Minibinder design against Nanoarchaeota translation initiation factor IF-2 subunit beta

Target sequence: MIPKYEDMLDEVYEKLSKIKVSHGSSLGLISVPLPKVNYIGKWTSIENTKNILEVINRDITLLALFFQKEFNVPSKIEDNKIILQKKIDFEKIKDKLDKFVDIFVRCPVCKKLDTKIEKRERIYYIKCMVCGAESPIIYYIR

Starting binder sequence: SKKSRAKKILSQGLKLIILFIELIDYNEKLSKKEKNKLIKKLKKYRKEFFEMKDDEESLKKKFEEVYYDFKPLINQ

The two are predicted to dock like this:
Amino acid sequence: MIPKYEDMLDEVYEKLSKIKVSHGSSLGLISVPLPKVNYIGKWTSIENTKNILEVINRDITLLALFFQKEFNVPSKIEDNKIILQKKIDFEKIKDKLDKFVDIFVRCPVCKKLDTKIEKRERIYYIKCMVCGAESPIIYYIR
Amino acid sequence: SKKSRAKKILSQGLKLIILFIELIDYNEKLSKKEKNKLIKKLKKYRKEFFEMKDDEESLKKKFEEVYYDFKPLINQ
């Protein structure tokens, strides 16, 4: 087998993905997909980057730059996937994705994820589509 | 190599634990008290995985122990 444990992990991942979709649909809430991590040699590919970004309504360039800064490694975008030029554990990618959501996606007023980014006078804001709050984003990306 | 296989199983075990914690968090049939108990058990398993750094067979047994211990949550 060899892939026996990967099959067990895939089973749990697929069940969890179904539950998160159902939970979000039932409550009208956004549920961020777990990252699906694959390795290409010594590099890390986030296989479901497109799905994650569609759910949180954010640009792939912003997320790629965020990962590049947080992991201090080059990132590139290939076939709508973010590729990090270092082998990075799943748990670390999950932690940073959660941080990205908290900084760039979650409304600090109502805590909902149905938001978008607006730029005004060189300042980026989170515009909440649920409560209408506009909250400035403070994060050094460069 | 034998060292490479042990590192892979450790990584897979840590991933398994994260997935089960998420599964527990979303389970609507469990009380908050029950969720805390199960998550505490998973955190203990995580510590045990790290303690088995030197033995591929011990890591395999632990992975299967965790999987079958929490497998009922998949069937809900």
């Amino acid at each position: 087998m060899i892939p026996k444990y990967e099959d067990m992990l895939d089973e749990v991942y697929e069940k969890l993905s179904k539950i998160k979709v159902s939970h979000g649909s039932s409550l009208g809430l956004i549920s961020v997909p777990l990252p699906k991590v694959n390795y290409i040699g010594k590099w890390t590919s986030i296989e479901n980057t497109k799905n994650i970004l569609e759910v949180i309504n954010r640009d792939i360039t912003l997320l790629a730059l965020f990962f590049q800064k947080e992991f201090n490694v080059p990132s590139k975008i290939e076939d709508n996937k973010i590729i990090l030029q270092k082998k990075i554990d799943f748990e670390k990618i999950k932690d940073k994705l959660d941080k990205f959501v908290d900084i760039f996606v979650r409304c600090p007023v109502c805590k909902k994820l149905d938001t978008k980014i607006e730029k005004r006078e060189r300042i980026y804001y989170i515009k909440c589509m649920v409560c209408g709050a506009e909250s400035p984003i403070i994060y050094y990306i460069r | 190599s034998k060292k490479s296989r042990a590192k892979k199983i450790l990584s897979q075990g840590l991933k398994l634990i994260i997935l089960f914690i998420e599964l527990i968090d979303y389970n609507e049939k469990l009380s908050k008290k029950e969720k805390n108990k199960l998550i505490k058990k998973l955190k203990k398993y995580r510590k045990e995985f790290f303690e088995m750094k030197d033995d591929e067979e011990s890591l395999k047994k632990k992975f299967e122990e965790v999987y079958y211990d929490f497998k009922p949550l998949i069937n809900q």

All structures and binding effects described here were computed, and only experiments could confirm them.

Round 1. The binder mutations L23M and F63D together made predicted binding weaker, so the starting design remained the incumbent. Binder L23 had rested against target L16, while F63, on the binder's third helix, had covered target Y5, M8 and L9. The variant could not be placed reliably. A short, charged aspartate probably suited that hydrophobic patch poorly, although the methionine may also have contributed.

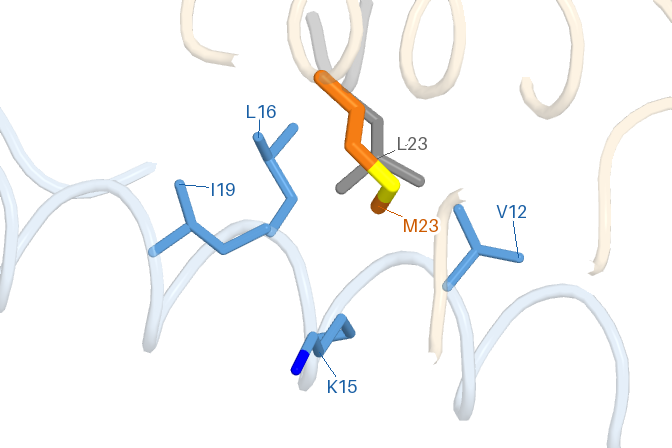
Binder mutation L23M near target L16 and I19, with the old side chain in gray, the new one in orange and target residues in blue. Each close-up shows one of several predicted models, with close polar atoms joined by dashes; the text follows the consensus of the predictions, so the two can differ.

Round 2. With Q12D, F20I and F63E, predicted binding was weaker, and the incumbent stayed. Binder Q12 had hydrogen-bonded to target E6 and touched target L9, and binder F20 had contacted target V12. No dependable complex emerged. Aspartate may have repelled target E6, while the other mutations removed aromatic rings from hydrophobic contacts, again replacing one with an acid.

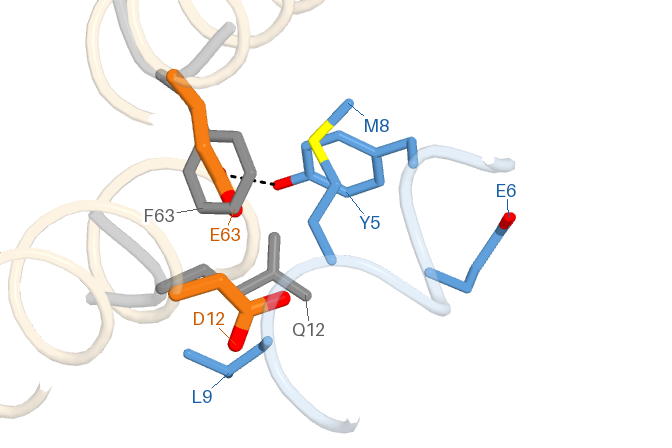
Binder mutations F63E and Q12D with target Y5, E6, M8 and L9.

Round 3. Combining K8L, I18T and I74L gave stronger predicted binding and a new incumbent. Binder L8 reached target M1, where lysine had lacked a steady partner. Binder T18 kept target F90 but released E91, and binder L74 preserved the packing on target E11, V12 and K15 and the backbone hydrogen bond to K15. Elsewhere, binder S11 gained a hydrogen bond to target D89, and binder L19 met target F90. The added nonpolar contact plausibly helped, but no mutation was tested separately.

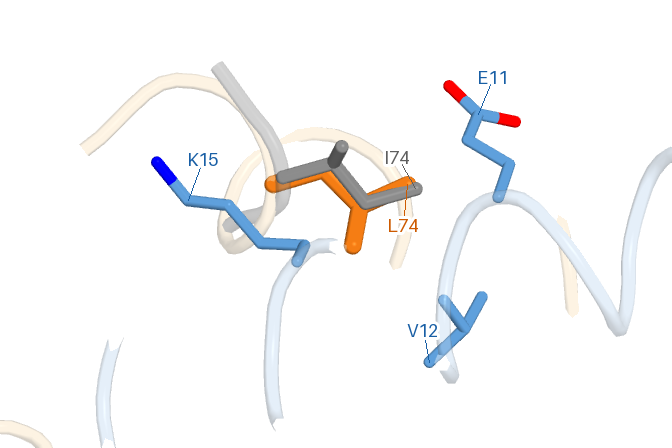
Binder mutation I74L beside target E11, V12 and K15.

Round 4. S11N and K15Q made predicted binding stronger, and both were carried forward. Binder N11 traded serine's hydrogen bond with target D89 for one to the backbone of target F90, and lay against target Y39. Binder Q15 gave up lysine's contact with target L9 but kept F90, and both touched target V37 and hydrogen-bonded to its backbone. These neutral amides seemed well suited to the target's available backbone groups, perhaps outweighing losses that included the salt bridge from binder E22 to target K94.

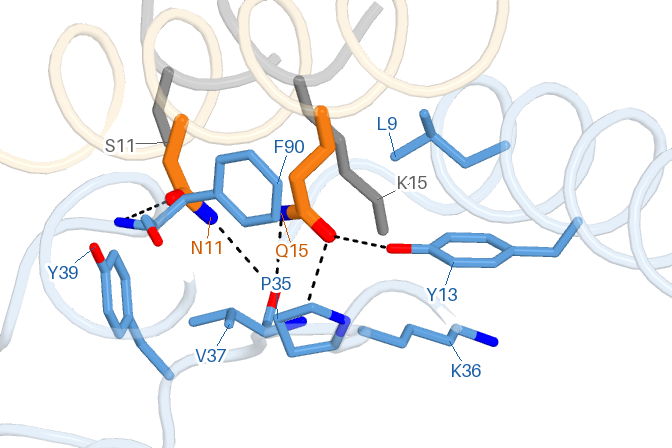
Binder mutations K15Q and S11N with target L9, V37, Y39 and F90.

Round 5. After L16F and L19F, predicted binding was far weaker, and neither was kept. Binder L16 had contacted target L9, and binder L19 had nestled among target V12, Y13 and L34. The variant had no trustworthy placement. Phenylalanine preserved the hydrophobic character, so its larger, rigid ring may have fitted badly at one or both sites.

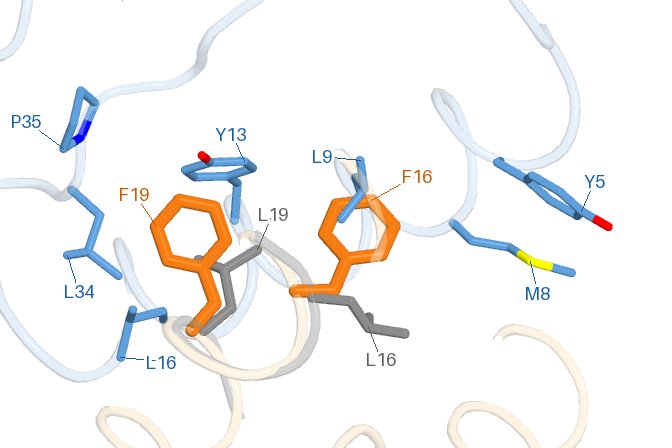
Binder mutations L19F and L16F, laid onto the earlier design's pose, near target L9, Y13 and L34.

Round 6. L8I, N11M and L19I left predicted binding much weaker than the incumbent's and were discarded. Binder position 8 moved from target M1 to Y39 and K87. Binder M11 still touched target Y39 but lost the hydrogen bond to the F90 backbone, and binder I19 exchanged target L34 for L16. Binder T18 also lost target L34 and K94. The missing amide and the altered packing around target L34 were both plausible causes.

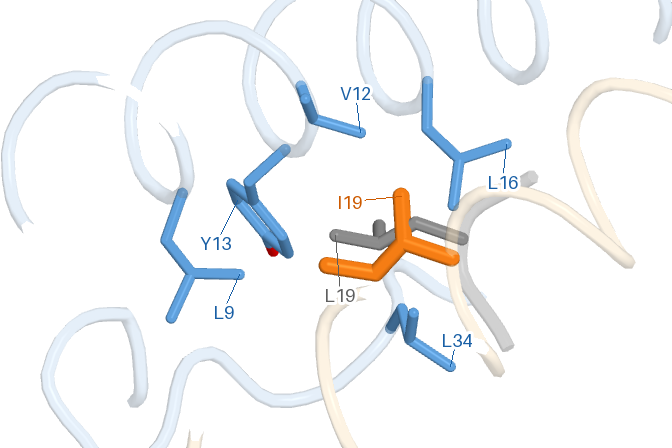
Binder mutation L19I among target V12, Y13, L16 and L34.

Round 7. The set L8K, E28D and E64Q produced far weaker predicted binding, so the incumbent held. Binder L8 had contacted target M1, while E28, in a binder loop, had only grazed target H23. Binder E64 had formed a salt bridge with target K4, besides packing against and hydrogen-bonding to target Y5. The new arrangement was uncertain, but neutralizing that glutamate or restoring lysine at position 8 could have removed useful contacts.

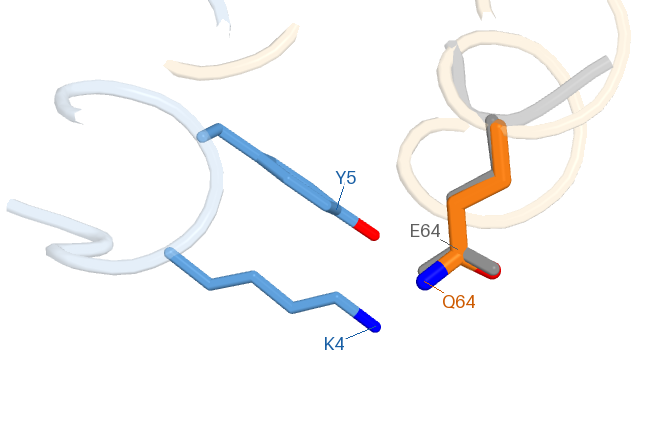
Binder mutation E64Q, laid onto the earlier design's pose, with target K4 and Y5.

Round 8. Y26F alone made predicted binding far weaker and was dropped. The binder's ring still lay against target I19, K20 and H23, but without its hydroxyl it could not hydrogen-bond to target S31. Farther away, binder Q15 lost its packing on target V37, and binder R46 its salt bridge to target E91. Since only the hydroxyl had been removed, its bond probably helped anchor this end of the binder's first helix.

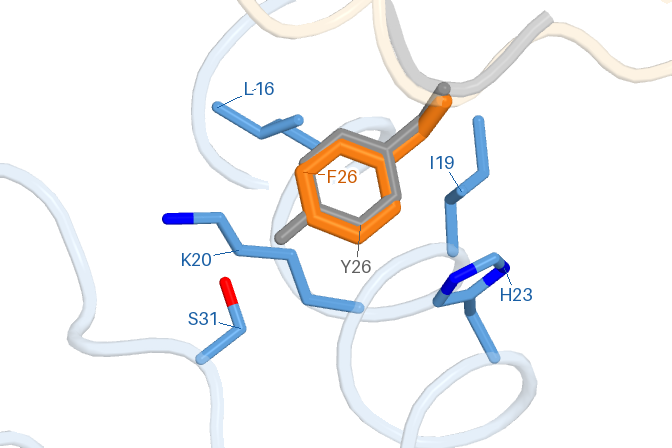
Binder mutation Y26F with target I19, K20, H23 and S31.

Round 9. With T18Y, predicted binding became stronger, and the variant took over as incumbent. Binder T18 had touched target L34, F90 and K94. Tyrosine retained those partners and added both packing and a hydrogen bond to target E91. The site apparently rewarded a larger side chain that could cover nonpolar surface while offering a hydroxyl to the neighbouring acid.

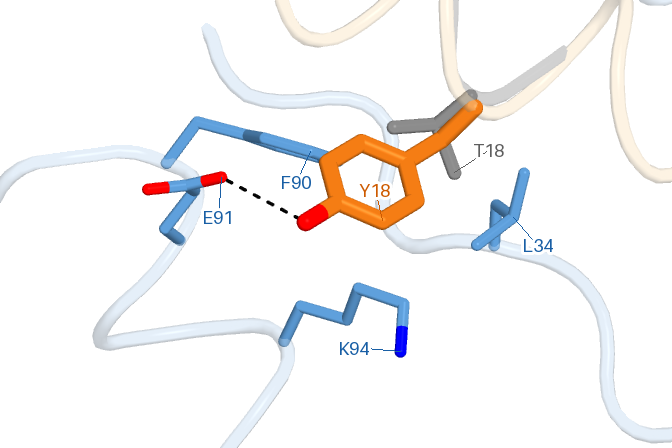
Binder mutation T18Y with target L34, F90, E91 and K94.

Round 10. Pairing E28Y with F63S gave much weaker predicted binding, leaving the incumbent in place. Binder E28 had made only marginal contact with target H23, whereas binder F63 had spanned target Y5, M8 and L9. No reliable binding geometry was found. Serine is uncharged, so alongside rounds 1 and 2 this suggested that losing the ring was itself costly, although position 63 was never mutated alone.

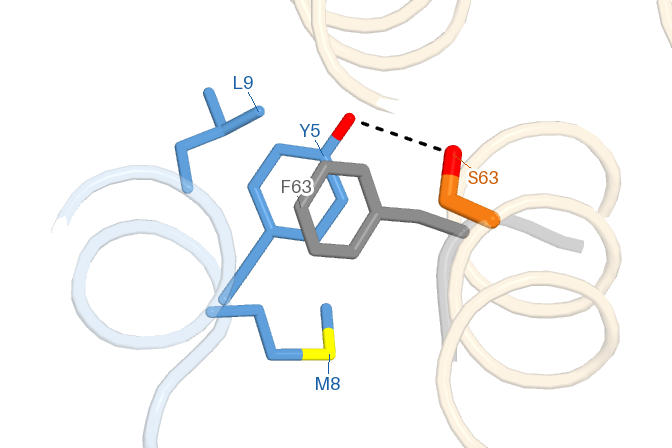
Binder mutation F63S facing target Y5, M8 and L9.

Round 11. The single mutation L14M led to far weaker predicted binding and was not retained. Binder L14 had leaned on target E91, but the modelled binder shifted, placing M14 against target D114, M129 and V130. Binder N11 and Q15 lost their hydrogen bonds to the backbones of target F90 and V37. The new contacts apparently did not compensate, and they did not explain why so modest a mutation moved the binder.

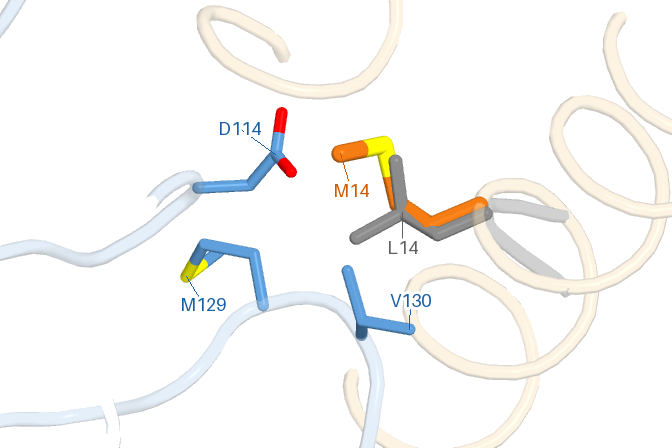
Binder mutation L14M, with the old binder laid onto the new pose, near target D114, M129 and V130.

Round 12. For S4P with L16V, predicted binding was much weaker, and the incumbent was unchanged. Binder S4 had hydrogen-bonded to target K87, and binder L16 had met target L9. The variant's position could not be established. Proline lacks the hydroxyl and may have disturbed the first helix, while the shorter valine may have fallen short of its partner.

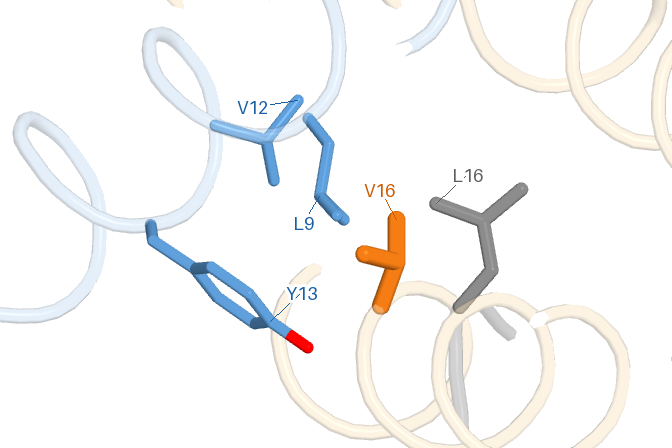
Binder mutation L16V near target L9, V12 and Y13.

Round 13. L10F and L23I yielded stronger predicted binding, and both entered the incumbent. Binder I23 kept leucine's contact with target L16 and also reached target I19, whereas neither residue at binder position 10 touched the target consistently. Elsewhere, binder I9 met target Y5, binder Q15 met target L9, and binder N11 hydrogen-bonded to target D89, though binder K60 lost a backbone hydrogen bond to target Y5. Isoleucine's shape may have fitted better, but an indirect effect of F10 remained possible.

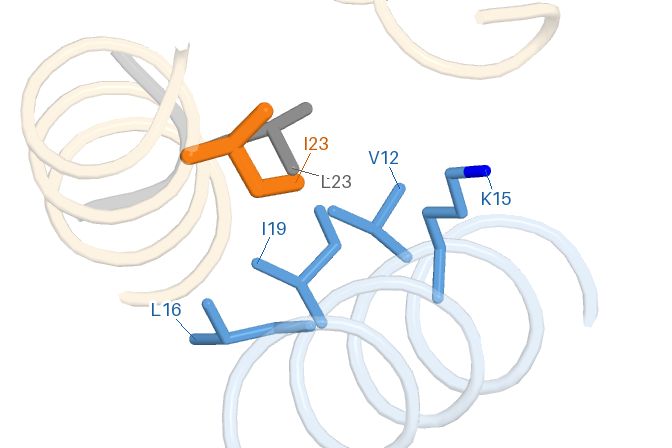
Binder mutation L23I beside target L16 and I19.

Round 14. Introducing Q15K and L19I made predicted binding far weaker, so both were set aside. Binder Q15 had contacted target L9, V37 and F90, with hydrogen bonds to target Y13 and the V37 backbone. Binder L19 had sat against target V12, Y13 and L34. No convincing complex was obtained. Lysine cannot both donate and accept hydrogen bonds as glutamine does, and L19I had also featured in round 6, so either could have been responsible.

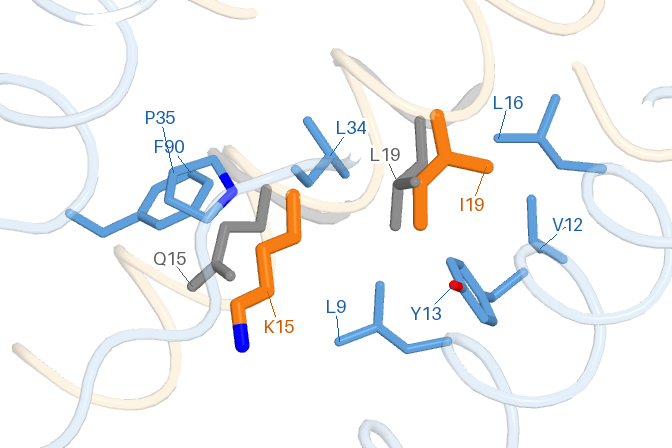
Binder mutations L19I and Q15K with target L9, V12, Y13, L34 and F90.

Round 15. On its own, Y67M resulted in much weaker predicted binding, and the incumbent stood. Binder Y67 had covered target M8 and V12 while hydrogen-bonding to target E11. The variant could not be positioned with confidence. Methionine offered neither a flat ring nor a hydroxyl, and the loss of either might have loosened the third helix's hold.

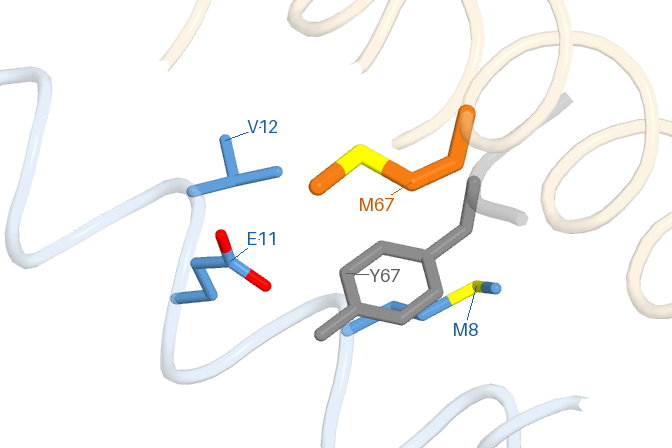
Binder mutation Y67M with target M8, E11 and V12.

Round 16. With L14M, R46L and Y68F together, predicted binding was weaker, and none was adopted. Binder M14 only brushed target F90 and E91, where leucine had packed against E91. R46L, on the binder's second helix, removed the salt bridge to target E91, and binder Y18 also lost its packing there. Binder F68 kept tyrosine's contact with target M8. Reduced contact around target E91 was a likely cause, though the mutations' shares were unresolved.

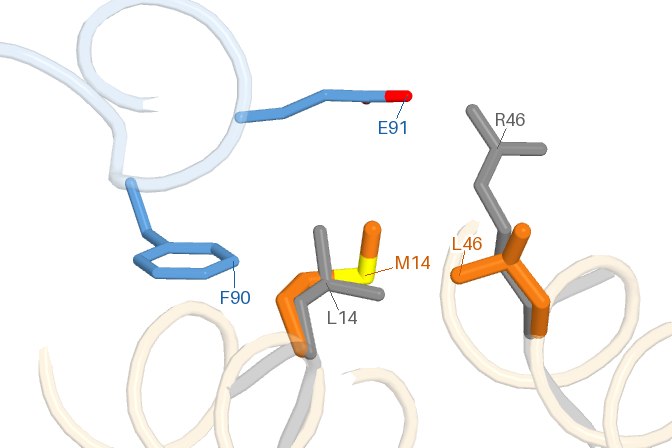
Binder mutations L14M and R46L near target F90 and E91.

The best design overall was the incumbent from round 13, with far stronger predicted binding than the start. It carried K8L, L10F, S11N, K15Q, I18Y (by way of threonine), L23I and I74L.

Final binder sequence: SKKSRAKLIFNQGLQLIYLFIEIIDYNEKLSKKEKNKLIKKLKKYRKEFFEMKDDEESLKKKFEEVYYDFKPLLNQ

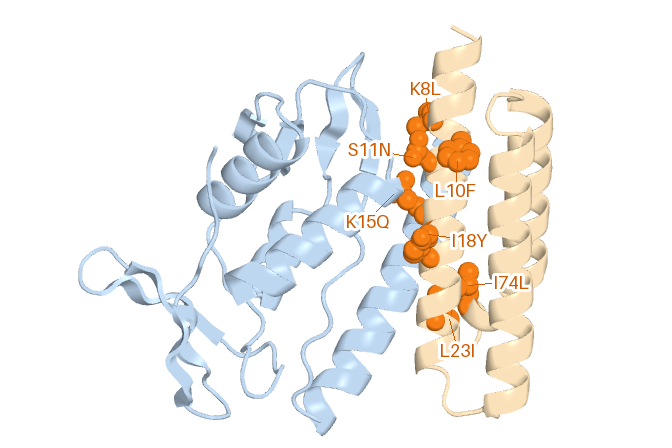
The whole final complex, with the target in pale blue, the binder in pale orange and side chains that differ from the start as orange spheres.

The predictions favored a binder whose first and third helices covered the hydrophobic face running from target Y5 to I19. Binder L16, L19, F20, I23, F63 and L74 supplied much of that packing, bordered by salt bridges from binder E64, K71 and E22 to target K4, E11 and K20, respectively. The clearest evidence, from single mutations, supported tyrosines at binder positions 18, 26 and 67, each combining packing with a hydrogen bond, to target E91, S31 and E11 in turn. The favored design also used amides at binder positions 11 and 15 to reach the target backbone at F90 and V37, with binder L14 and R46 beside target E91.

The predictions argued most directly against removing the hydroxyl at binder position 26 or placing methionine at 14 or 67. More tentatively, because these mutations came in combinations, they disfavored acidic or small polar residues at binder position 63, larger or beta-branched replacements for the leucines at 16 and 19, proline in the first helix, and loss of the amides at 11 and 15 or the charges at 46 and 64.